# Fitting a minibinder to a HEPN domain, side chain by side chain

A binder for this site has to satisfy several kinds of chemistry at once. The target, a HEPN domain-containing protein from Eubacteriales, presents hydrophobic side chains on its helices, a strand edge with backbone groups available for hydrogen bonding, and loops that mix charged and nonpolar residues. The problem is to cover the greasy surface without leaving polar groups buried and unpaired.

Target sequence: MKDDKLTGDYRVCVNEADAFLSVAKYCVRSIEDFLGGKMYPFAVNISFACELYLKAVMIRRSTGSEYVRGHDLKQLFESLEAGDRDEIRQMYEKKCPVPLEQLLEESGKAFEEWRYALEKAASINVTGILAFAEVLQSFVKKYSENS

Starting binder, 76 residues: MKTVEISYDKDKGELRLKISKGKKLSKKEIKKIAKPLKKAFKKAFGIELDDDDAYRFIEYLQKSKKPNTLTFTIKD

Backbone model:
């Protein structure tokens, strides 16, 4: 059996994450969006944006441009190097009073849970996951400014 | 029959809306949570809700087919 290593391009990954973040924000611009059911695409797209930002951080740090498979934001965050985890946590906790680990526990499976085909209960901290996505965007932007 | 369980933890600044089986909320009950809900939407999305919008949103959630929990951090 071959060892399936996932590799990617950092700039492509960040650009895609930005696009999904933009789509997620587009979903929630008015009360009419919510009454039209756009919380579902919001949750899916914001989770995927966070996932792509986390994978971009992995790609940047890896000599082989490797990243970890999966959609669980908690597992992806835990796969980052300790220094990156600490900085992201500090940036997040300046914006939100709830610890980042609580956000990841409560909302880390949102990509899986909010898809229509799944019949399971779904949960998301709306305020927290949006703040997390913006923190991750800011974190990766520092790389671009320093490159 | 769906309803919305509402809890507001003032110490943590958390508004939690859980769609569950139960009796529909009255207009009076919805009015009690309108203020924290309006604050949550403004902080999360920059959306200004009035009381009618808050009522419409809770009624929309009560019609939901999927059991969902929405949490907002209304930070201090």
């Amino acid at each position: 059996m071959k060892d399936d290593k996932l590799t990617g391009d950092y700039r492509v990954c960040v650009n895609e994450a930005d696009a999904f973040l933009s789509v997620a924000k587009y979903c929630v611009r008015s009360i009419e969006d919510f009454l039209g059911g756009k919380m579902y695409p919001f949750a899916v797209n914001i989770s995927f944006a966070c996932e792509l930002y986390l994978k971009a951080v992995m790609i940047r740090r890896s000599t082989g441009s490797e990243y970890v498979r999966g959609h669980d934001l908690k597992q992806l965050f835990e796969s980052l190097e300790a220094g990156d985890r600490d900085e992201i946590r500090q940036m997040y906790e300046k914006k939100c009073p709830v610890p980042l680990e609580q956000l990841l526990e409560e909302s880390g499976k949102a990509f899986e849970e909010w898809r229509y085909a799944l019949e399971k209960a779904a949960s998301i901290n709306v305020t927290g996951i949006l703040a997390f996505a913006e923190v991750l965007q800011s974190f990766v932007k520092k790389y671009s400014e320093n490159s | 029959m769906k309803t919305v369980e509402i809890s507001y933890d003032k110490d943590k600044g958390e508004l939690r809306l859980k769609i569950s089986k139960g009796k529909k909320l009255s207009k009076k009950e919805i009015k009690k949570i309108a203020k924290p809900l309006k604050k949550a939407f403004k902080k999360a999305f920059g959306i200004e809700l009035d009381d009618d919008d808050a009522y419409r949103f809770i009624e929309y959630l009560q019609k939901s087919k999927k059991p969902n929990t929405l949490t907002f951090t209304i930070k201090d």

All structures here are modeled, and the effects on binding are estimates that no experiment has tested.

In the starting design, the binder's third strand pairs with the target's strand edge, with binder Thr69 and Thr71 making backbone hydrogen bonds along target Ala122, Ile124 and Val126. The binder's two helices and their connecting loop cover the target's surface from Val28 to Leu35. Each trial alters the working design, meaning the best so far, and is compared with it.

## Trial 1: F41Q + T71N

With F41Q + T71N, predicted binding is much weaker. Binder Phe41, on the first helix, normally rests against target Phe34, while binder Thr71 belongs to the paired strand. The variant cannot be placed reliably on the target. Polar glutamine is plausibly a poor partner for an aromatic ring, and asparagine favors strands less than threonine does, so either could contribute.

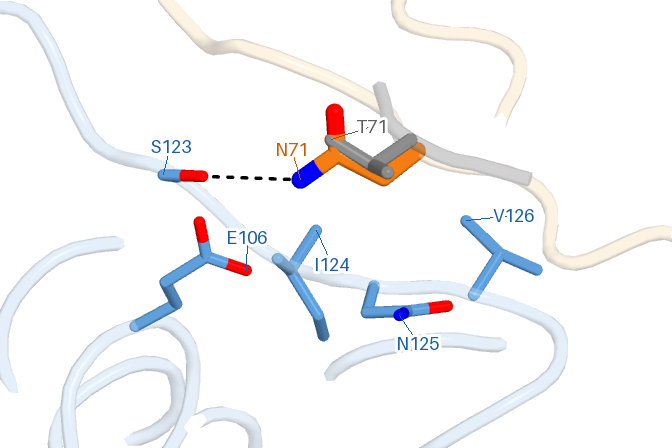
T71N near target Glu106 and Ser123 to Val126, with the old side chain gray, the new one orange and target residues blue. These views use one predicted model apiece and draw its polar contacts as dashes; the description keeps to bonds found in a majority of the models.

## Trial 2: L70V + T73S

Shortening two third-strand side chains with L70V + T73S leaves predicted binding about the same. Binder position 70 trades target Met39 and Trp114 for Val126. Binder Ser73 loses threonine's hydrogen bond to target Asn125, but still touches target Pro97 and keeps its backbone bond to target Thr127. The lost hydrogen bond therefore seems dispensable. The working design stays as it is.

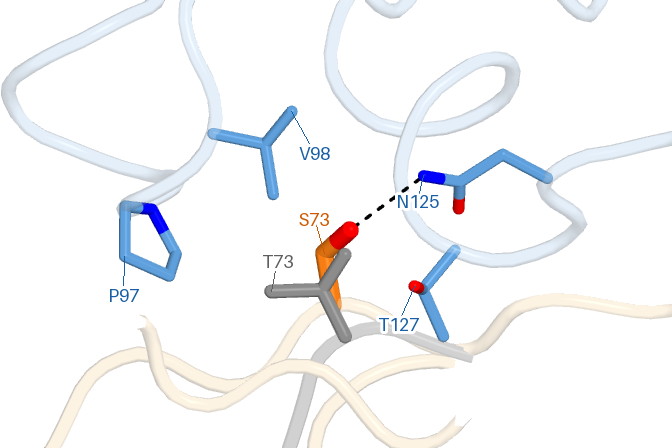
T73S beside target Pro97, Val98, Asn125 and Thr127.

## Trial 3: N68L + L70K

N68L + L70K comes out far behind in the prediction, with no trustworthy binding arrangement. Leucine cannot supply the side-chain hydrogen bond from the binder's loop residue Asn68 to target Tyr40. Lysine puts a charge where binder Leu70 meets target Met39 and Trp114, and burying it there would probably be costly.

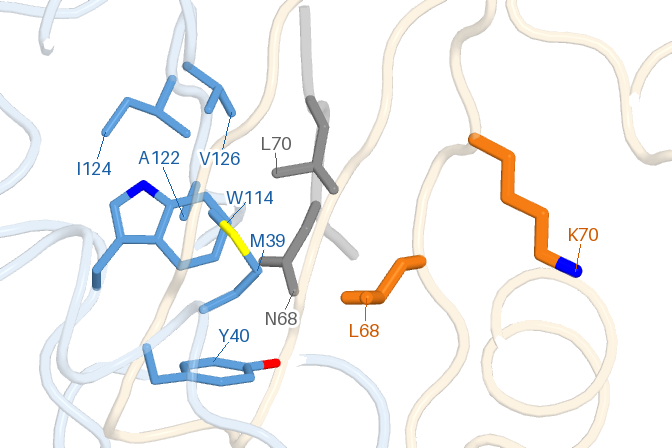
N68L and L70K laid onto the earlier design's pose, near target Met39, Tyr40 and Trp114.

## Trial 4: F45Q + F57Y

The predicted effect of F45Q + F57Y is negative. Binder Phe45, on the first helix, sits among target Val28, Phe34, Phe42, Val126 and Leu130. Glutamine gives up most of that cluster and bonds to the backbone of target Lys25 and Val28. On the second helix, binder Tyr57 still touches target Ile31 and Phe34, so the lost hydrophobic burial at position 45 is the likelier cause.

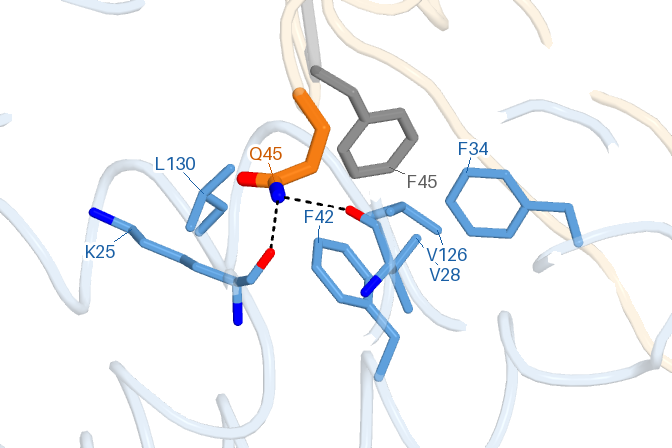
F45Q among target Lys25, Val28, Phe34, Phe42, Val126 and Leu130.

## Trial 5: I47T + T71N

The variant with I47T + T71N is predicted to bind more weakly. Binder Ile47, in the loop between the helices, lies against target Arg29 and Ser30, whereas threonine only grazes target Ile31. Binder Asn71 preserves the strand pairing and adds a hydrogen bond to target Glu106. That bond apparently cannot offset the lost loop packing or asparagine's lower strand preference.

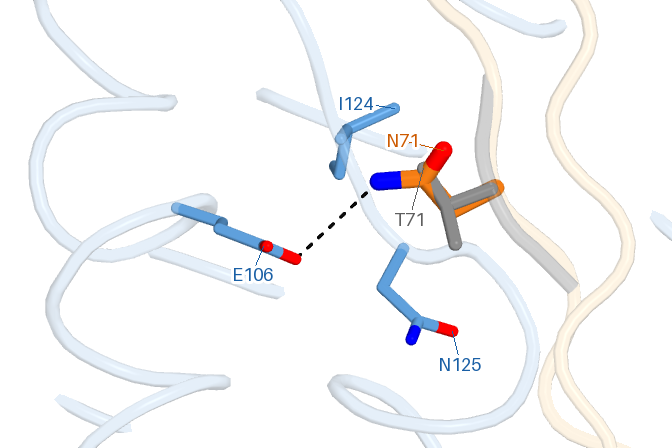
T71N with target Glu106, Ile124 and Asn125.

## Trial 6: F41L + F72M

F41L + F72M is predicted to impair binding severely. The original rings contact target Phe34 from the first helix and target Val126 from the third strand, and without them the model finds no dependable placement. Both replacements are hydrophobic, which suggests that ring shape or size matters in at least one of these positions.

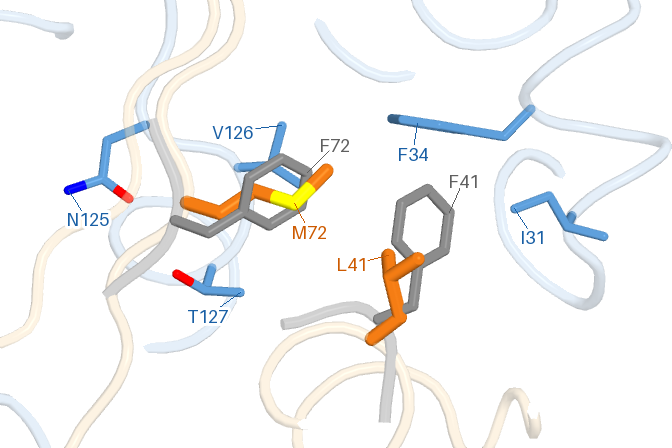
F41L and F72M with target Ile31, Phe34, Val126 and Thr127.

## Trial 7: F45H + L49Q

After F45H + L49Q, predicted binding is far weaker, and the binder's position becomes uncertain. Histidine brings polar nitrogens to the hydrophobic cluster around binder Phe45. Glutamine replaces the binder's loop residue Leu49, which covers target Ile31. Both changes probably make these side chains harder to remove from water, with little gained in return.

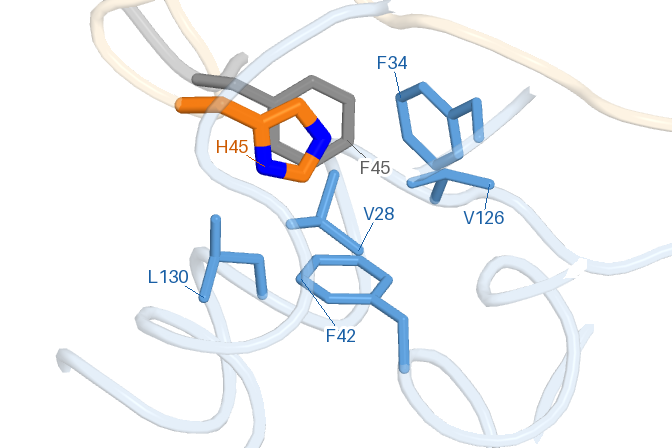
F45H among target Val28, Phe34, Phe42, Val126 and Leu130.

## Trial 8: E14R + F72W

E14R + F72W comes out about level in the prediction and is not kept. On the second strand, binder Glu14 hydrogen-bonds to target Gln102, while arginine forms a salt bridge with target Glu106 instead. Binder Trp72 retains the contact with target Val126. This looks like an even polar exchange, together with a position that has room for a larger ring.

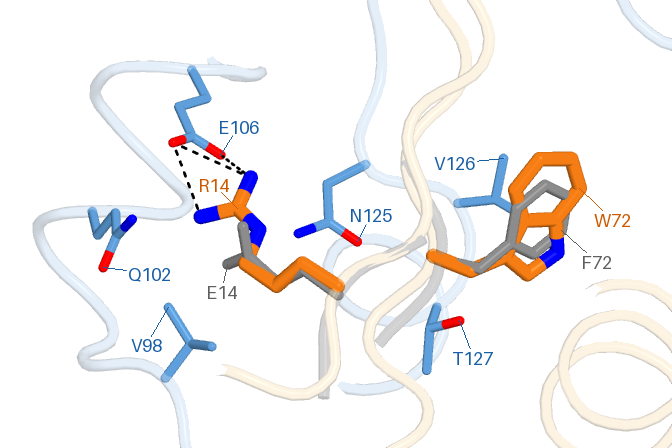
E14R and F72W with target Gln102, Glu106 and Val126.

## Trial 9: I47L + F72I

I47L + F72I has a negative predicted effect. Binder Leu47 touches target Ser30 and Phe34 but leaves Arg29, and binder Ile72 meets target Thr127 in place of Val126. Binder Phe45 also loses target Val126, and binder Phe57 loses target Ile31. Even swaps between hydrophobic residues seem able to disturb the fit of their neighbors.

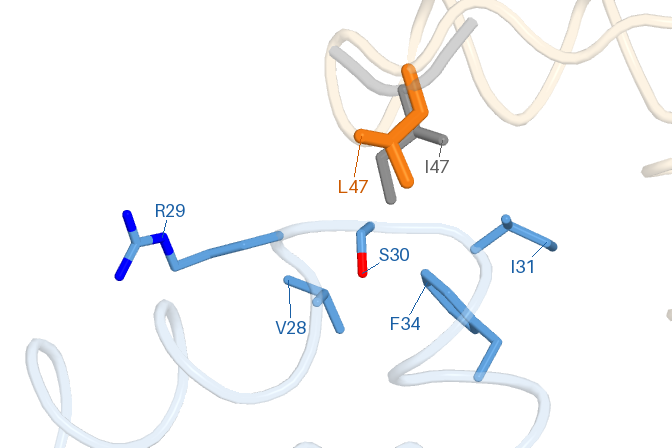
I47L beside target Val28 to Ile31 and Phe34.

## Trial 10: K12R + K75R

Predicted binding is essentially unchanged by K12R + K75R, and the working design remains the starting one. Both lysines sit in binder loops and only brush target Pro97. Binder Arg75 does the same, and binder Arg12 has no lasting contact. Preserving charge at such loosely engaged positions appears to alter little.

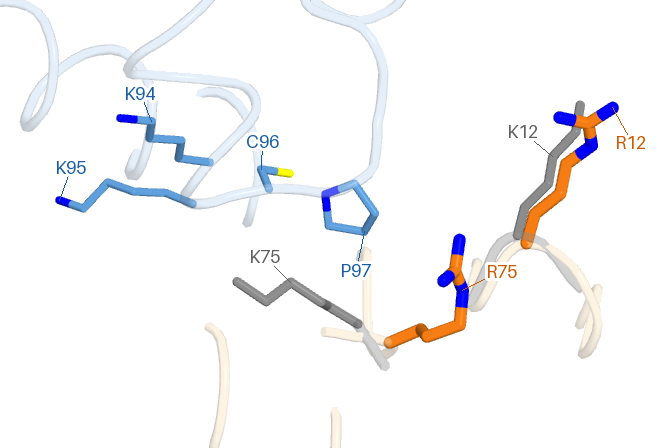
K12R and K75R near target Lys94 to Pro97.

## Trial 11: L70I + T73V

L70I + T73V is predicted to improve binding, and both changes enter the working design. Valine resembles threonine with a methyl in place of the hydroxyl. At binder position 73 it gives up the hydrogen bond to target Asn125, keeps target Pro97 and Thr127, and adds target Cys96 and Val98. Binder Ile70 stays against target Trp114 but loses Met39. The broader nonpolar contact of Val73 is a plausible explanation, although neither change is tested alone.

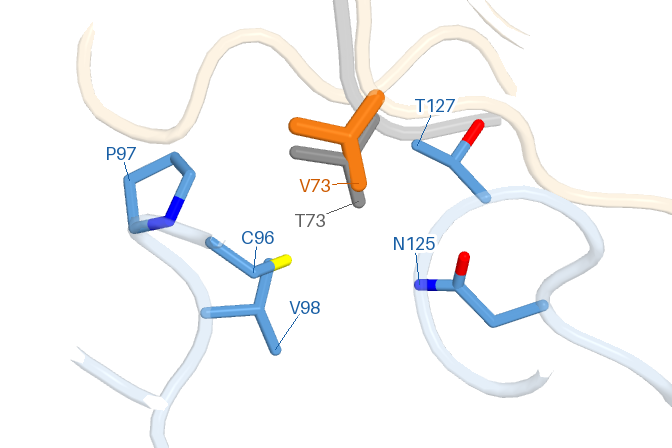
T73V with target Cys96, Pro97, Val98, Asn125 and Thr127.

## Trial 12: F41W + K66H

With F41W + K66H, the binder comes out behind in the prediction. Binder Trp41 reaches target Ile31 as well as Phe34. In the loop before the third strand, binder Lys66 bonds to the backbone of target Glu113 and Tyr116, while histidine bonds to that of target Ala117 and Leu118. These contacts do not clearly explain the decline, though binder Phe45 loses target Phe42, perhaps displaced by the bulkier ring nearby.

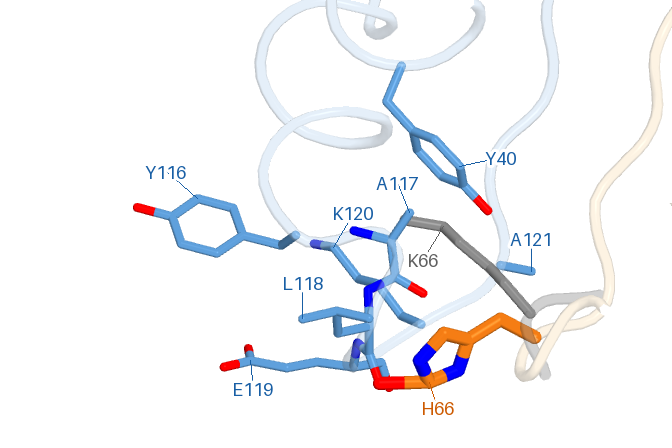
K66H beside target Tyr40 and Tyr116 to Ala121.

## Trial 13: E14Q + F45Y

The predicted effect of E14Q + F45Y is strongly negative. Binder Gln14 loses the hydrogen bond to target Gln102, but also removes a like charge near target Glu106. Binder Tyr45 keeps most of the hydrophobic cluster but loses target Leu130. Because arginine at position 14 was tolerated earlier, suspicion falls mainly on the tyrosine hydroxyl, which may be buried without a partner.

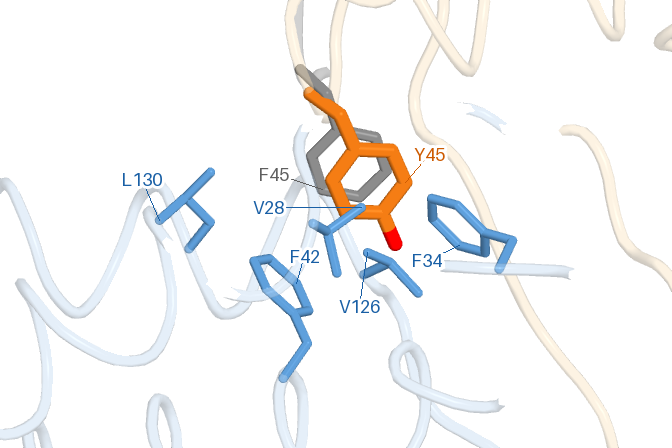
F45Y among target Val28, Phe34, Phe42, Val126 and Leu130.

## Trial 14: L49Y + Y60L

A binder carrying L49Y + Y60L is predicted to bind far more weakly. In the working design, Leu49 covers target Ile31, and Tyr60 on the second helix covers target Leu35. The variant has no well-defined bound position, so crowding at 49 and lost coverage at 60 remain conjectures.

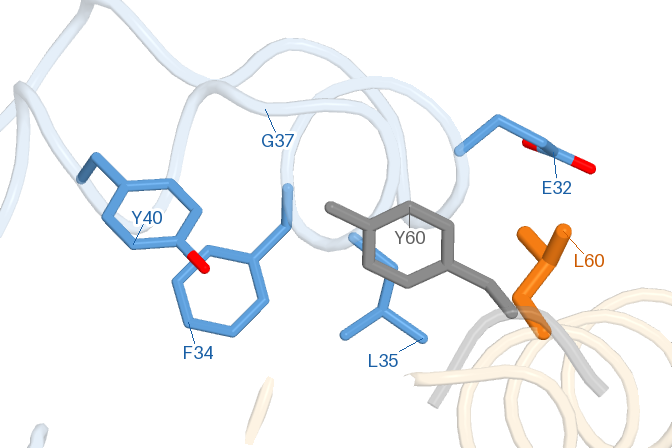
Y60L near target Glu32, Phe34, Leu35 and Tyr40.

## Trial 15: K66V + K75L

K66V + K75L comes out ahead in the prediction and becomes the working design. Binder Val66 gives up lysine's hydrogen bonds and lies along target Leu118, Glu119 and Lys120. Near the binder's C terminus, Leu75 settles against target Cys96 and Ala131, where lysine hardly reached target Pro97. Binder Lys12 also gains target Val98, and binder Ala44 and Phe45 gain target Thr127. Compact nonpolar side chains may serve one or both sites better than flexible, strongly hydrated lysine.

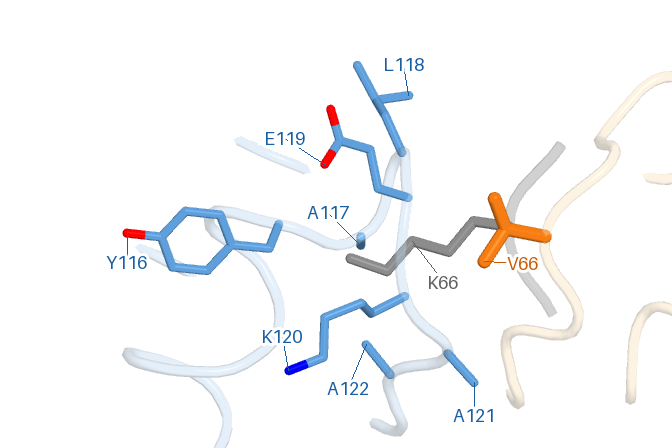
K66V along target Tyr116 to Ala122.

## Trial 16: K12I + I74P

Predicted binding is much weaker with K12I + I74P. Binder position 12 shifts from target Val98 to Pro97, while binder Pro74 only skims target Lys95 and Pro97. Binder Val73 loses its own contact with target Pro97. These modest shifts hardly account for so large a drop, but proline's restricted backbone may distort the end of the paired strand.

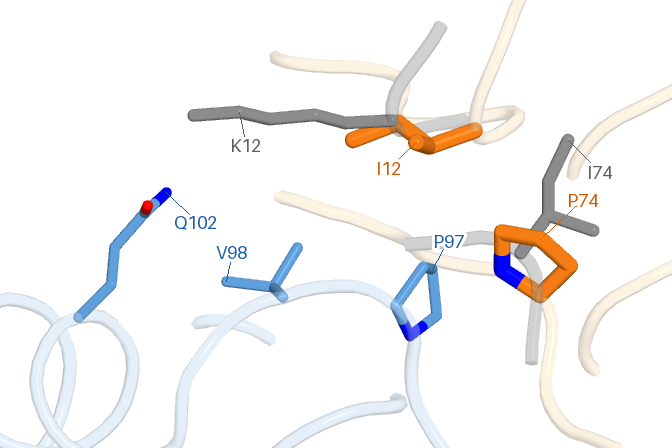
K12I and I74P near target Pro97, Val98 and Gln102.

## Trial 17: F41R + I47F

F41R + I47F is predicted to impair binding greatly, and no convincing complex emerges. Arginine puts a charge where binder Phe41 meets target Phe34. Phenylalanine may also be too bulky for the place that binder Ile47 occupies beside target Arg29 and Ser30. Either could disrupt the fit over this part of the target.

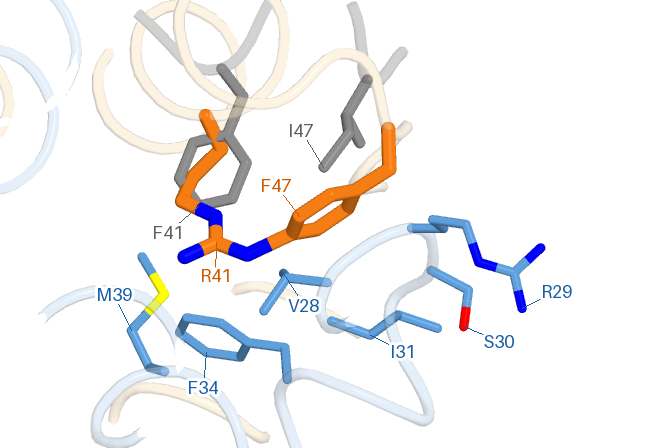
F41R and I47F with target Val28 to Ile31, Phe34 and Met39.

## Trial 18: A44G + D76N

A44G + D76N has a positive predicted effect, and both changes are carried forward. The binder's terminal Asn76 keeps aspartate's packing and backbone pairing with target Lys95 and adds a hydrogen bond to the backbone of target Lys94. An amide can donate to a carbonyl as a carboxylate cannot, which may explain the gain. On the first helix, binder Gly44 loosens alanine's contact with target Thr127 and lightly touches target Leu130. Its contribution is unclear.

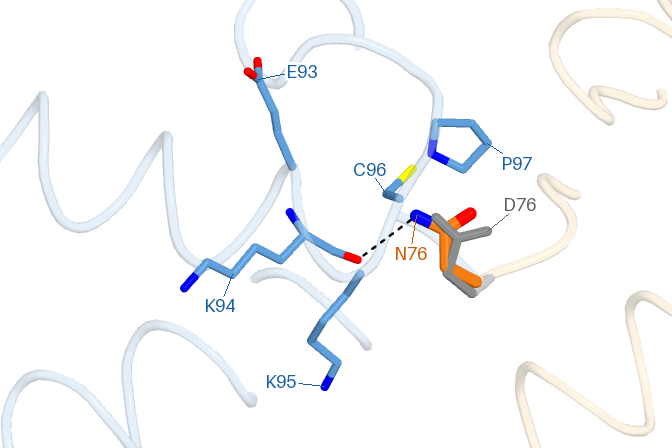
D76N beside target Glu93 to Pro97.

## Trial 19: L75Y + N76L

L75Y + N76L falls far behind in the prediction. Binder Tyr75 spreads over target Cys96, Pro97, Val98 and Gly128 and hydrogen-bonds to target Asn125, but leaves target Ala131. Binder Leu76 keeps no stable contact, losing the bonds to target Lys94 and Lys95. The tyrosine's wider reach apparently fails to compensate for releasing the tail, and may itself help pull it away.

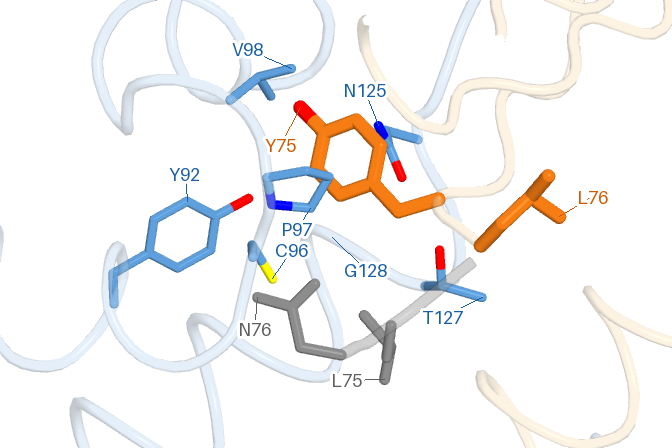
L75Y and N76L, with the old binder laid onto the new pose, near target Cys96, Pro97, Val98, Asn125 and Gly128.

## The resulting design: A44G + K66V + L70I + T73V + K75L + D76N

The best design overall is the one from trial 18, which also carries the changes from trials 11 and 15. It is predicted to bind much more tightly than the starting design, and its interface is modeled with confidence.

Final sequence: MKTVEISYDKDKGELRLKISKGKKLSKKEIKKIAKPLKKAFKKGFGIELDDDDAYRFIEYLQKSKVPNTITFVILN

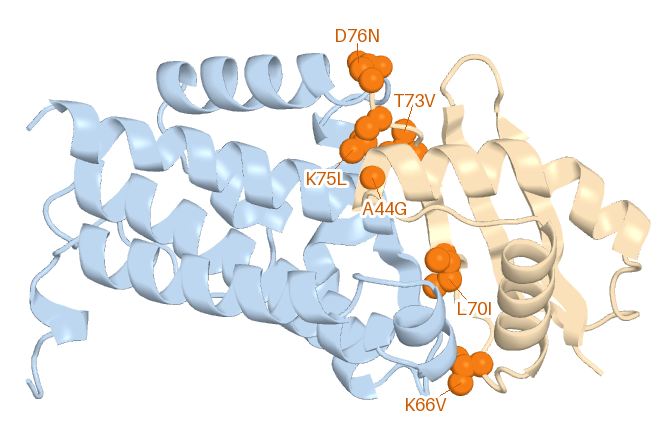
The whole final complex, with the target pale blue, the binder pale orange and side chains that differ from the start shown as orange spheres.

## What this target wants from a binder

The predictions favor a closely fitted hydrophobic core. Binder Phe45 occupies the cluster around target Val28, Phe34, Val126 and Leu130, supported by binder Phe41, Ile47, Leu49, Phe57 and Tyr60. Every pair that alters one of these residues comes out behind, whether it adds polarity or merely changes shape. Since changes always come in pairs, the preferences of individual positions are inferences.

Along the target's strand edge, the favored designs keep backbone pairing through binder Thr69 and Thr71, with an aliphatic residue at 70, an aromatic ring at 72 and valine at 73. They also retain salt bridges from binder Arg16 to target Glu106 and from binder Arg56 to target Glu32, though no trial changes either arginine.

At the rim, the predictions favor compact nonpolar residues at binder positions 66 and 75, and an amide at 76 that can bond to the target's backbone. They argue against charged or polar groups in the core, proline just after the paired strand, and changes that detach the tail. An added hydrogen bond or contact is a poor bargain in these models when it comes at the expense of the core's fit or the tail's hold.